Nanobody design against a YceI-like protein from Moritella

The site on this target, a lipid/polyisoprenoid-binding YceI-like domain-containing protein from Moritella, posed a problem of mixed chemistry. It consisted mostly of β-strands and adjoining loops, where nonpolar side chains lay close to charged ones and to exposed backbone. A binder had to cover the greasy parts while supplying partners for any polar groups it cut off from water. All structures and binding changes described here were computed from modelled interfaces, and none was measured.

Target sequence: MKKTLLLSLALLSFQSFATEKFNLTTDFSSISFATIKKQYVVEPATMSGLTGSLDEQGRFAVIAPVANIDTGVSVRNERLNSLFFNTTENPVIMVSGQFDLASLTQPISKMIVPAEVSFYGNKKTFNFPVIITKTANAIIVSSYAPVIITASDFAIPAVNLTKLAATVGGLALSDAVPVNINLVFKK

Starting nanobody (VHH): QVQLQESGGGLVQPGGSLRLSCAASGFTFGSNALSWVRQAPGEGREWVSSIFSSIRDGYYDDSVKGRFTIARDNVKNTLYLLMDSLKSDDTAVYYCTTQVDLSSGERSRQVWGQGTQVTVSS

The two are predicted to dock like this:
């Protein structure tokens, strides 16, 4: 009597770390800020064209091309890029970090996320107060309070702000801006 | 001496391919992101692609997404840009750049290569 040998060749499971990755959705993602002149005039701006990802370990990266700043006024955009940010030498803002994605057991969570921001040849960590909304195939990150970011955080030379102010008659310009984020990461 | 050196540029037909290399000397690639940036004649510098040490995937400007591939080789201390389906709009000098953390209490600073010319013409 021959034993019926069921040759189930156990497929050698290759030890692949199949990490599920969420990609930043450029059309739904933005950074918002405002500039202040004459101590009272608040001028809103956005930064668009963001790309990035978030993995299952909660590691993230976001890239913001500085040329995509939009103040609603094209000459102001040009002046910010050429005089203040010097975009020829500093074309991108890079953001990276990690948060405890596994702690997101609820559809809506509130947390403070540290992120390293790299710009102008410098880097600094900021704490972003955010609400994180988790759906079946997306993670949405929204500021619940602004982060104040200054030119000195990145050692942007004080003369850059002076050059920018000269284009508007030497008006006082704030080097500190409130920053909010709205980011959509999708499977 | 800290240096980045690009190579692999040249003249190609539309639809052609090139592989750019960027070799680091005087330092090793660390935790900082590595980037490719290009400059066409009479234009400003335009970000092309970046790669982080902690996240192996590349990030691309929309104009090159699906056509260009960034890769890093930490053993060879070299950054690559594989360019496929080249268009005339891709004609530029291509630079690699990164931040280098200076050990003597100095801040990080941005280091640039000297560039390599890519020309796409019929």
């Amino acid at each position: 009597m021959k034993k019926t040998l069921l040759l189930s060749l156990a497929l050698l499971s290759f030890q692949s770390f199949a990490t599920e990755k969420f990609n930043l959705t450029t059309d739904f993602s933005s950074i918002s800020f405002a500039t202040i002149k004459k101590q009272y005039v608040v001028e809103p701006a956005t930064m668009s064209g963001l790309t990035g990802s978030l993995d299952e370990q909660g590691r993230f990266a976001v890239i913001a091309p500085v040329a995509n700043i939009d103040t609603g006024v094209s000459v102001r955009n040009e002046r910010l890029n050429s005089l203040f940010f010097n975009t020829t030498e500093n074309p991108v803002i890079m953001v990276s970090g990690q948060f405890d994605l596994a702690s997101l057991t609820q559809p809506i969570s509130k947390m403070i996320v540290p992120a390293e921001v790299s710009f102008y040849g410098n880097k600094k960590t900021f704490n972003f107060p955010v609400i994180i909304t988790k759906t079946a195939n997306a993670i949405i990150v929204s500021s619940y309070a602004p982060v104040i970011i200054t030119a000195s955080d990145f050692a942007i030379p004080a003369v850059n702000l002076t050059k920018l102010a000269a284009t508007v008659g030497g008006l006082a310009l704030s080097d500190a801006v409130p920053v909010n984020i709205n980011l959509v990461f999708k499977k | 001496q800290v240096q980045l050196q690009e190579s692999g540029g040249g003249l190609v037909q539309p639809g052609g391919s090139l592989r750019l290399s960027c070799a680091a000397s005087g330092f090793t690639f660390g935790s900082n992101a590595l980037s490719w940036v290009r400059q066409a004649p009479g234009e400003g510098r335009e970000w092309v692609s970046s790669i982080f040490s902690s996240i192996r995937d590349g990030y691309y400007d929309d104009s090159v997404k699906g056509r260009f591939t960034i890769a890093r080789d930490n053993v060879k201390n070299t950054l690559y840009l594989l360019m496929d389906s080249l268009k005339s709009d891709d004609t530029a000098v291509y630079y690699c750049t990164t931040q280098v953390d200076l050990s003597s209490g100095e801040r990080s600073r941005q280091v640039w290569g000297q560039g390599t010319q890519v020309t796409v013409s019929s």

Residues are numbered sequentially along each chain, without an antibody numbering scheme. At the start, the binder's framework W47 and CDR2 residues F52 and Y59 gathered around target I63, and binder A33 lay on target M94. Binder R45, D57 and D101 formed salt bridges with target E89, K21 and K123, respectively. Each mutant was made from, and compared with, the best design up to that point, called the working design.

Q99→R/D101→E/E106→S, all in CDR3, was likely to be highly detrimental to binding, relative to the starting design. Binder Q99 had rested on target G121 and hydrogen-bonded to the backbone of target N122, D101 had paired with target K123, and E106 had lacked a steady partner. The mutant could not be placed reliably on the target, so there were no new contacts to explain the loss.

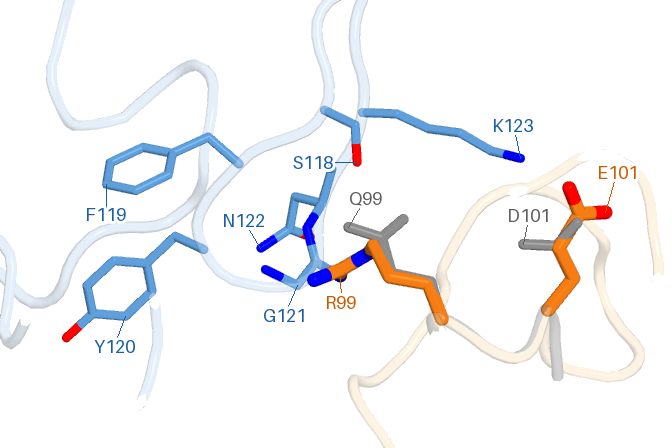
Q99→R/D101→E laid onto the earlier design's pose near target S118 to K123, with old side chains in gray, new ones in orange and target residues in blue. Throughout, dashed lines are the polar contacts of just the one model drawn; the text follows the consensus of the predictions, so the two can differ.

According to the prediction, Q99→R/D101→E made the binder much worse at holding the target. Again no dependable pose emerged, so these two mutations sufficed for the damage without E106→S. Glutamate kept the charge of aspartate but added a methylene, which may have spoiled the pairing with target K123, though its effect could not be separated from that of the arginine.

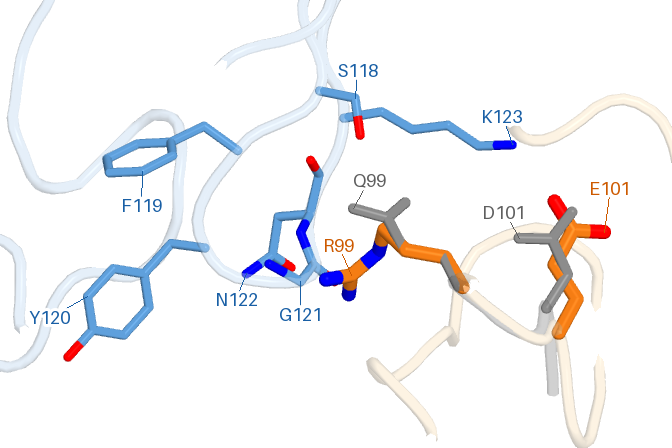
Q99→R/D101→E superimposed on the earlier design's pose, beside target G121, N122 and K123.

What I55→L/Q99→R/S108→T produced was tighter predicted binding. In CDR2, L55 covered target R59, F60 and A61 as isoleucine had. In CDR3, R99 traded the glutamine's contacts for packing against target F119 and Y120 and a hydrogen bond to the Y120 backbone. Where binder S108 had only grazed the surface, T108 made a main-chain hydrogen bond with target G121, bonded to the backbone of target N122 and leaned on target K123. Binder E106 also gained a backbone pairing with that lysine, while binder N32 lost its bond to it and binder V37 left target P91.

Closer pairing of CDR3 with the target's backbone plausibly explained the gain, although no single mutation could be credited. Arginine at 99 was evidently acceptable here, which pointed to D101→E, or its combination with R99, in the earlier losses. All three mutations entered the working design.

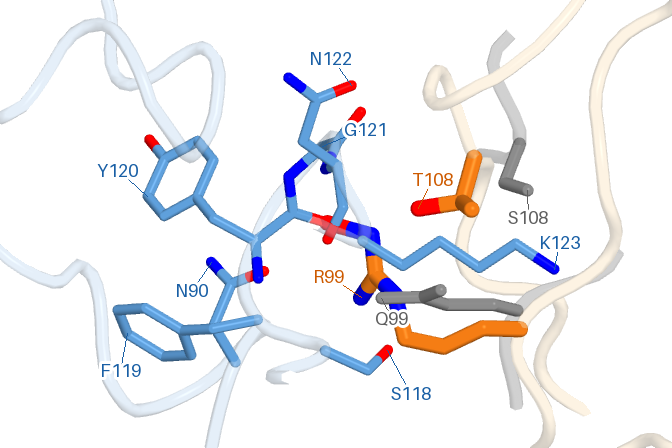
Q99→R and S108→T with target N90 and the stretch from S118 to K123.

Under S50→I/L55→W/R99→T, predicted affinity for the target fell steeply. Binder S50 in CDR2 had been in marginal contact with target I63 and M94, and L55 had lain against target R59 to A61. Both positions became bulkier, while threonine was probably too short to reach target F119 and Y120 as R99 had. With no trustworthy pose, crowding and lost reach remained conjectures.

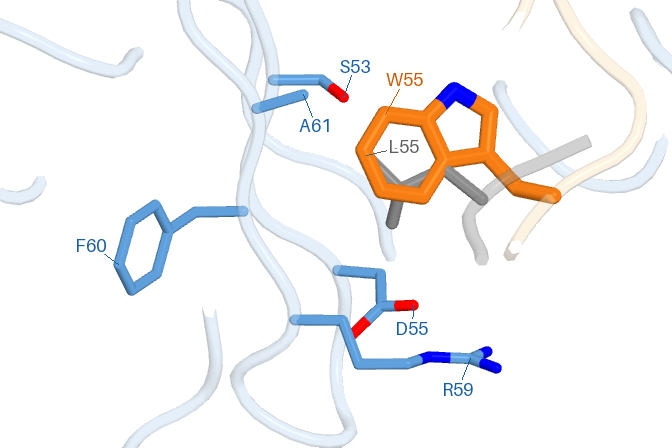
L55→W laid onto the earlier design's pose, near target R59, F60 and A61.

The next mutant was R99→L/D101→Q/R107→Q, and its computed affinity was lower than that of the working design. L99 settled on target G121 and K123, with no polar side chain to offer the Y120 backbone. Q101 gave up the salt bridge to target K123, and Q107 lost the arginine's hydrogen bond to the backbone of target G121. The main-chain pairings of binder E106 and T108 also disappeared, although T108 found another bond to target G121 and V37 returned to target P91. The new contacts apparently did not repay the polar ones lost.

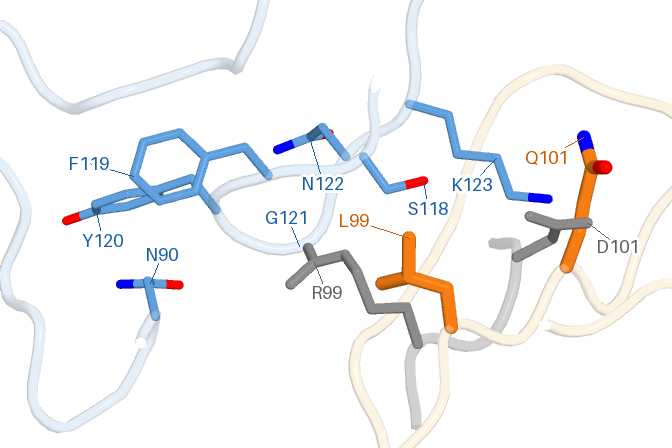
R99→L/D101→Q beside target F119, Y120, G121 and K123.

F52→T/L55→Y/R99→V was expected to be very harmful to binding. Binder F52 had spread its ring over target A61, I63, M94 and S96, a surface that threonine could hardly cover, and valine lacked the hydrogen-bonding group of R99. The modelled complex was too uncertain to apportion the loss or to show what tyrosine did at 55.

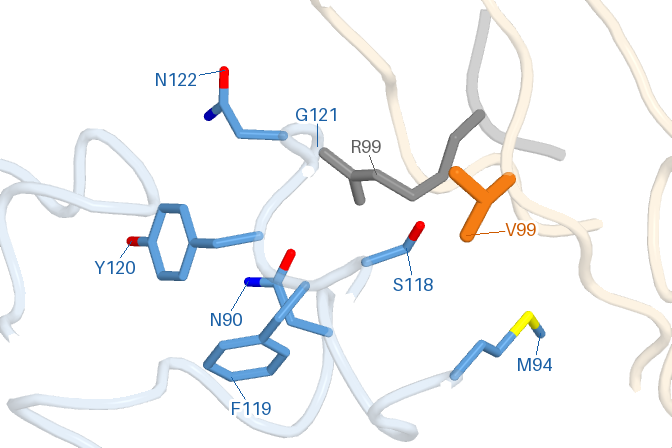
R99→V with target N90, M94 and S118 to N122.

According to the prediction, E106→S made the binder better at holding the target. The glutamate had engaged the target only through its main chain, paired with that of target K123. Serine kept this pairing and added a hydrogen bond to target N122. A short hydroxyl side chain seemed better suited to lying close against a strand than a long carboxylate with no partner. The mutation was carried forward.

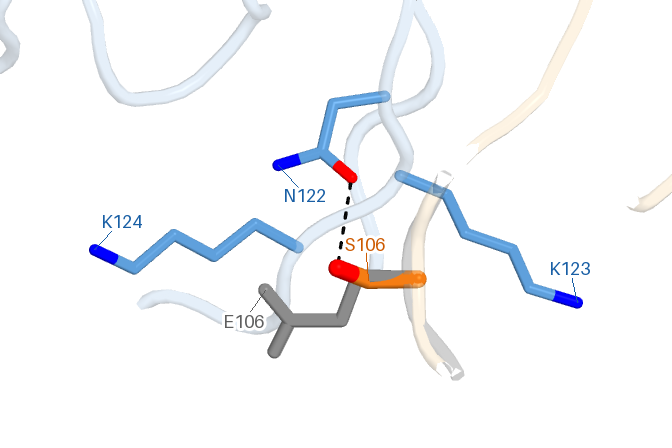
E106→S next to target N122, K123 and K124.

What S53→G/R56→G in the binder's CDR2 produced was stronger modelled binding. Neither old residue had held a steady contact; afterward, G53 just brushed target A61 and G56 still had no partner. Nearby, binder F52 extended its packing to target V95, while binder S54 lost a backbone hydrogen bond to target R59 and L55 slipped off target A61. The glycines may have let the loop settle differently around F52, but the contacts explained little. Both joined the working design.

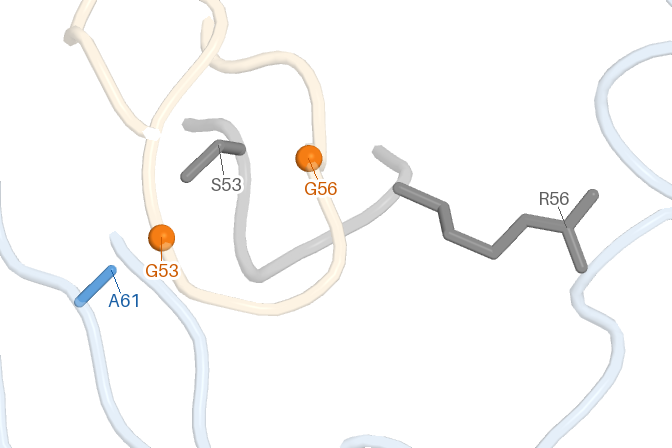
Binder S53→G/R56→G near target A61, with the old binder laid onto the new pose.

Under A33→P/L55→G/D57→R, computed affinity went down. Proline in CDR1 kept the alanine's contact with target M94, but G55 lost the leucine's packing against target R59. Binder D57 had formed a salt bridge with target K21, and R57 put a positive charge beside that lysine instead. The arginine also touched target S53 and hydrogen-bonded to target N23, which presumably did not offset the repulsion and the missing leucine.

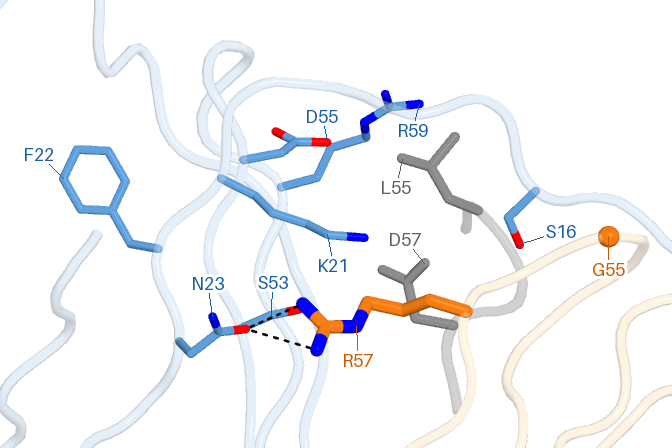
D57→R and L55→G among target K21, N23, S53 and R59.

With F52→R/D101→S, predicted affinity was greatly lowered relative to the working design. The ring of binder F52 had by then covered target A61, I63, M94, V95 and S96, a largely nonpolar patch ill suited to a charged group. Serine at 101 could not replace the charge pairing with target K123. Either change might have been costly, and no credible pose was available to distinguish them.

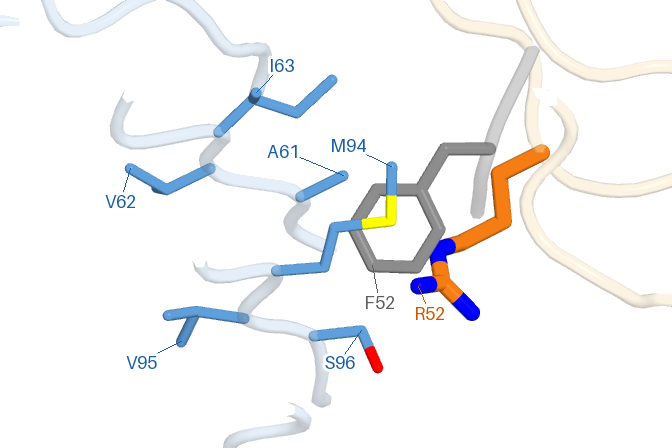
F52→R laid onto the earlier design's pose, over target A61 to I63 and M94 to S96.

F52→G/R107→N was likely to be severely detrimental to binding. Glycine removed the ring from the nonpolar patch altogether. Binder R107 had bonded to the backbone of target G121, used its own backbone to bond to target N122, and rested against target A155. The mutant had no well-defined placement, so the fate of those contacts was unknown.

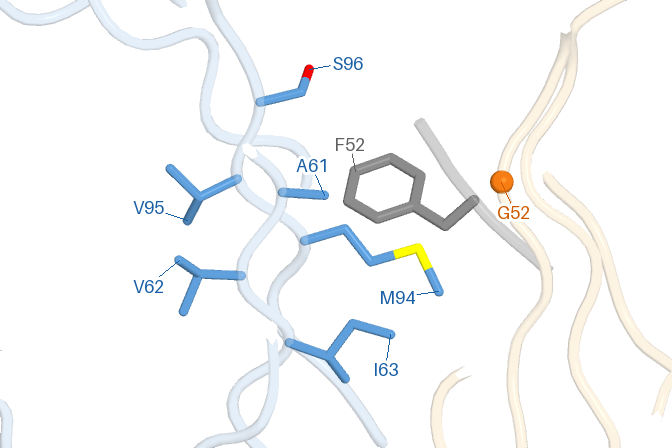
F52→G superimposed on the earlier design's pose, facing target A61, I63, M94, V95 and S96.

According to the prediction, R107→N alone left the binder far worse at holding the target. Asparagine kept none of the arginine's contacts with target G121, N122 and A155, and the disturbance spread along CDR3. Binder R99 lost target F119 and the Y120 backbone and shifted onto target G121, while D101 lost its salt bridge to target K123. Although binder T108 gained a bond to target G121, the long arginine appeared to have been holding its neighbors in position.

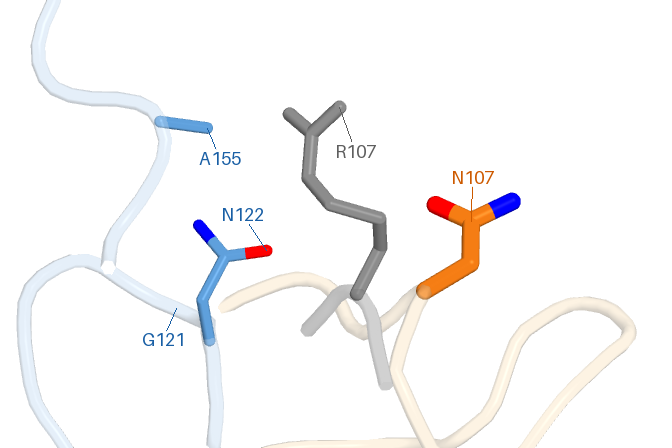
R107→N with target G121, N122 and A155.

What R99→L produced on its own was much weaker predicted binding. In the working design, R99 hydrogen-bonded to target S118 and to the backbones of target F119 and Y120, and packed against the latter two. Leucine lay on target G121 and K123 instead. Binder S106 lost its bonds to target N122 and K123, and F52 lost target V95, while V37 and T108 picked up contacts with target P91 and G121. This suggested that the site needed the arginine's reach and hydrogen-bond donors, which a hydrocarbon side chain could not supply.

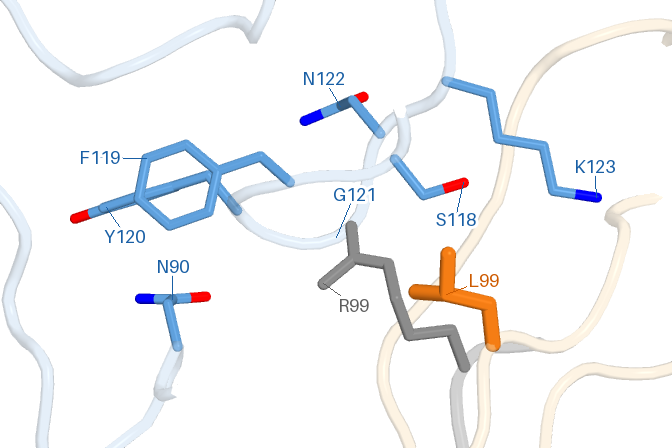
R99→L alongside target N90 and S118 to K123.

Under S54→K/D57→T/R99→G, expected affinity dropped sharply. Binder S54 had scarcely met target R59, and lysine would have brought a like charge near it. Threonine removed the negative partner of target K21, and glycine removed the side chain that had bonded to target S118, F119 and Y120. Each was a possible cause, but the mutant could not be positioned with any certainty.

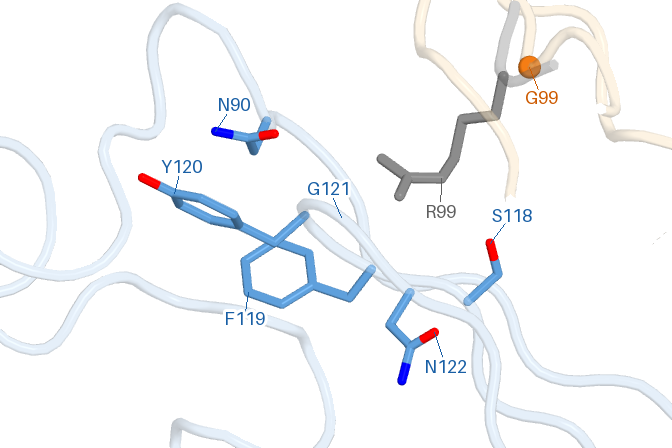
R99→G laid onto the earlier design's pose, near target S118, F119 and Y120.

In the case of F52→L, modelled affinity was lowered relative to the working design. Leucine retained target I63 but no longer reached target A61, M94, V95 or S96. Nonpolar character alone therefore seemed insufficient: the broad, flat ring had spanned neighboring strands, which the smaller, branched side chain did not do.

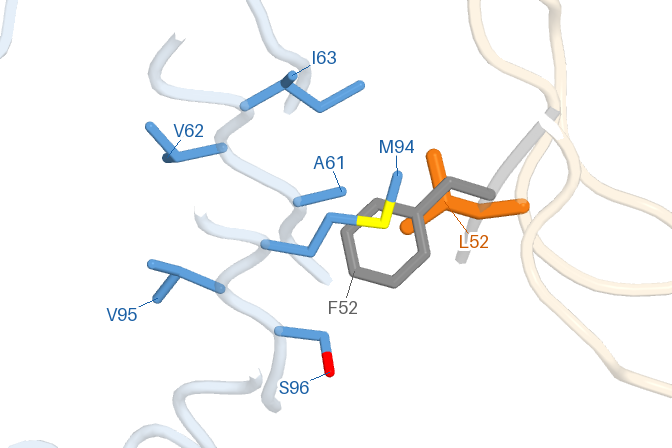
F52→L against target A61 to I63 and M94 to S96.

R99→V was predicted to be strongly detrimental to binding. Like leucine, valine sat on target G121 and K123 and abandoned the hydrogen bonds to target S118, F119 and Y120. Binder S106 again came away from target N122 and K123, and F52 from target V95. Binder V37, S54 and L55 recovered earlier contacts with target P91, R59 and A61, apparently too little to compensate for the loosened CDR3.

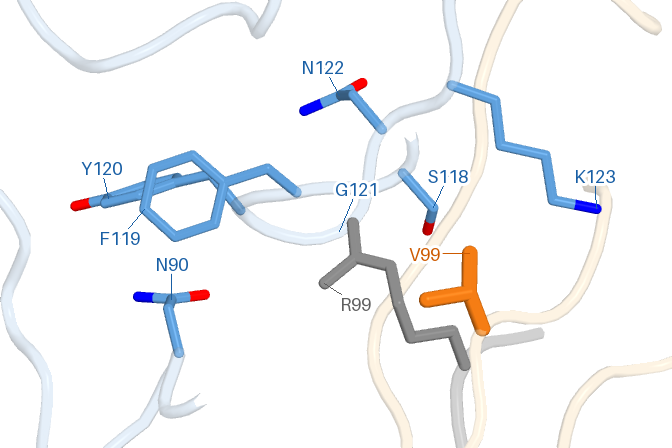
R99→V beside target S118, F119, Y120, G121 and K123.

According to the prediction, S54→N/Y59→N/R99→Y made the binder much poorer at holding the target. N54 made a backbone hydrogen bond to target R59. Binder Y59 had covered target G52, S53, A61 and I63 and hydrogen-bonded to that serine, whereas N59 touched only target I63. Y99 lay against target S118, G121 and N122 without the arginine's hydrogen bonds. Binder N32 regained target K123, but S106 lost its bonds and F52 lost target V95. Bulk at 99 seemed no substitute for arginine, though the missing ring at 59 may have shared the responsibility.

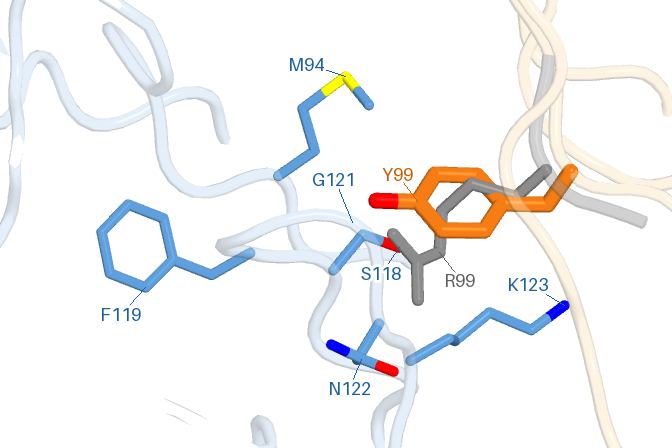
R99→Y near target S118, F119, G121 and N122, with the old binder laid onto the new pose.

The best design overall carried S53→G/I55→L/R56→G/Q99→R/E106→S/S108→T. It was predicted to bind far better than the starting nanobody, and its interface was modelled with confidence.

Final sequence: QVQLQESGGGLVQPGGSLRLSCAASGFTFGSNALSWVRQAPGEGREWVSSIFGSLGDGYYDDSVKGRFTIARDNVKNTLYLLMDSLKSDDTAVYYCTTRVDLSSGSRTRQVWGQGTQVTVSS

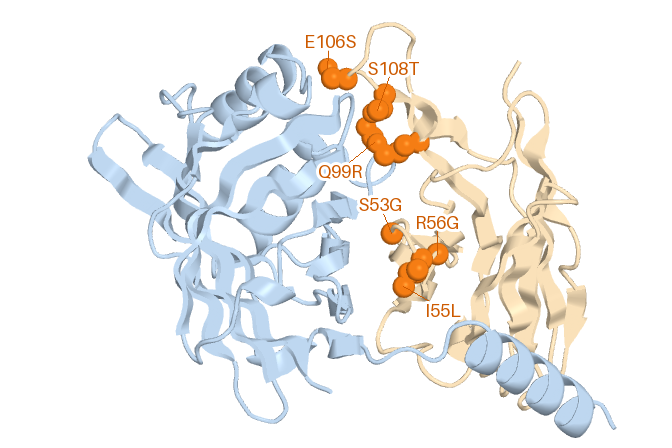
The whole final complex, with the target in pale blue, the binder in pale orange and the side chains that differ from the start as orange spheres.

The predictions favored a binder that combined aromatic cover of the patch around target I63 and M94 with hydrogen bonds along target S118 to K123. On the nonpolar side, that meant phenylalanine at binder position 52, accompanied by W47 and Y59, in a CDR2 with glycines at 53 and 56, which were tested only as a pair. On the polar side, it meant arginines at binder positions 99 and 107, long enough to donate hydrogen bonds to the target's backbone, and small hydroxyl residues at 106 and 108, of which only the serine was tested alone. The favored designs also kept binder R45, D57 and D101 opposite target E89, K21 and K123, and W112 on target E89 and P91, although the framework contacts were never varied.

The clearest things to avoid were aliphatic side chains at binder position 99, a short amide at 107 and loss of the ring at 52. With less certainty, because other mutations came with them, the predictions also disfavored removing or reversing the charge at 57, shrinking Y59, and replacing D101, even with glutamate.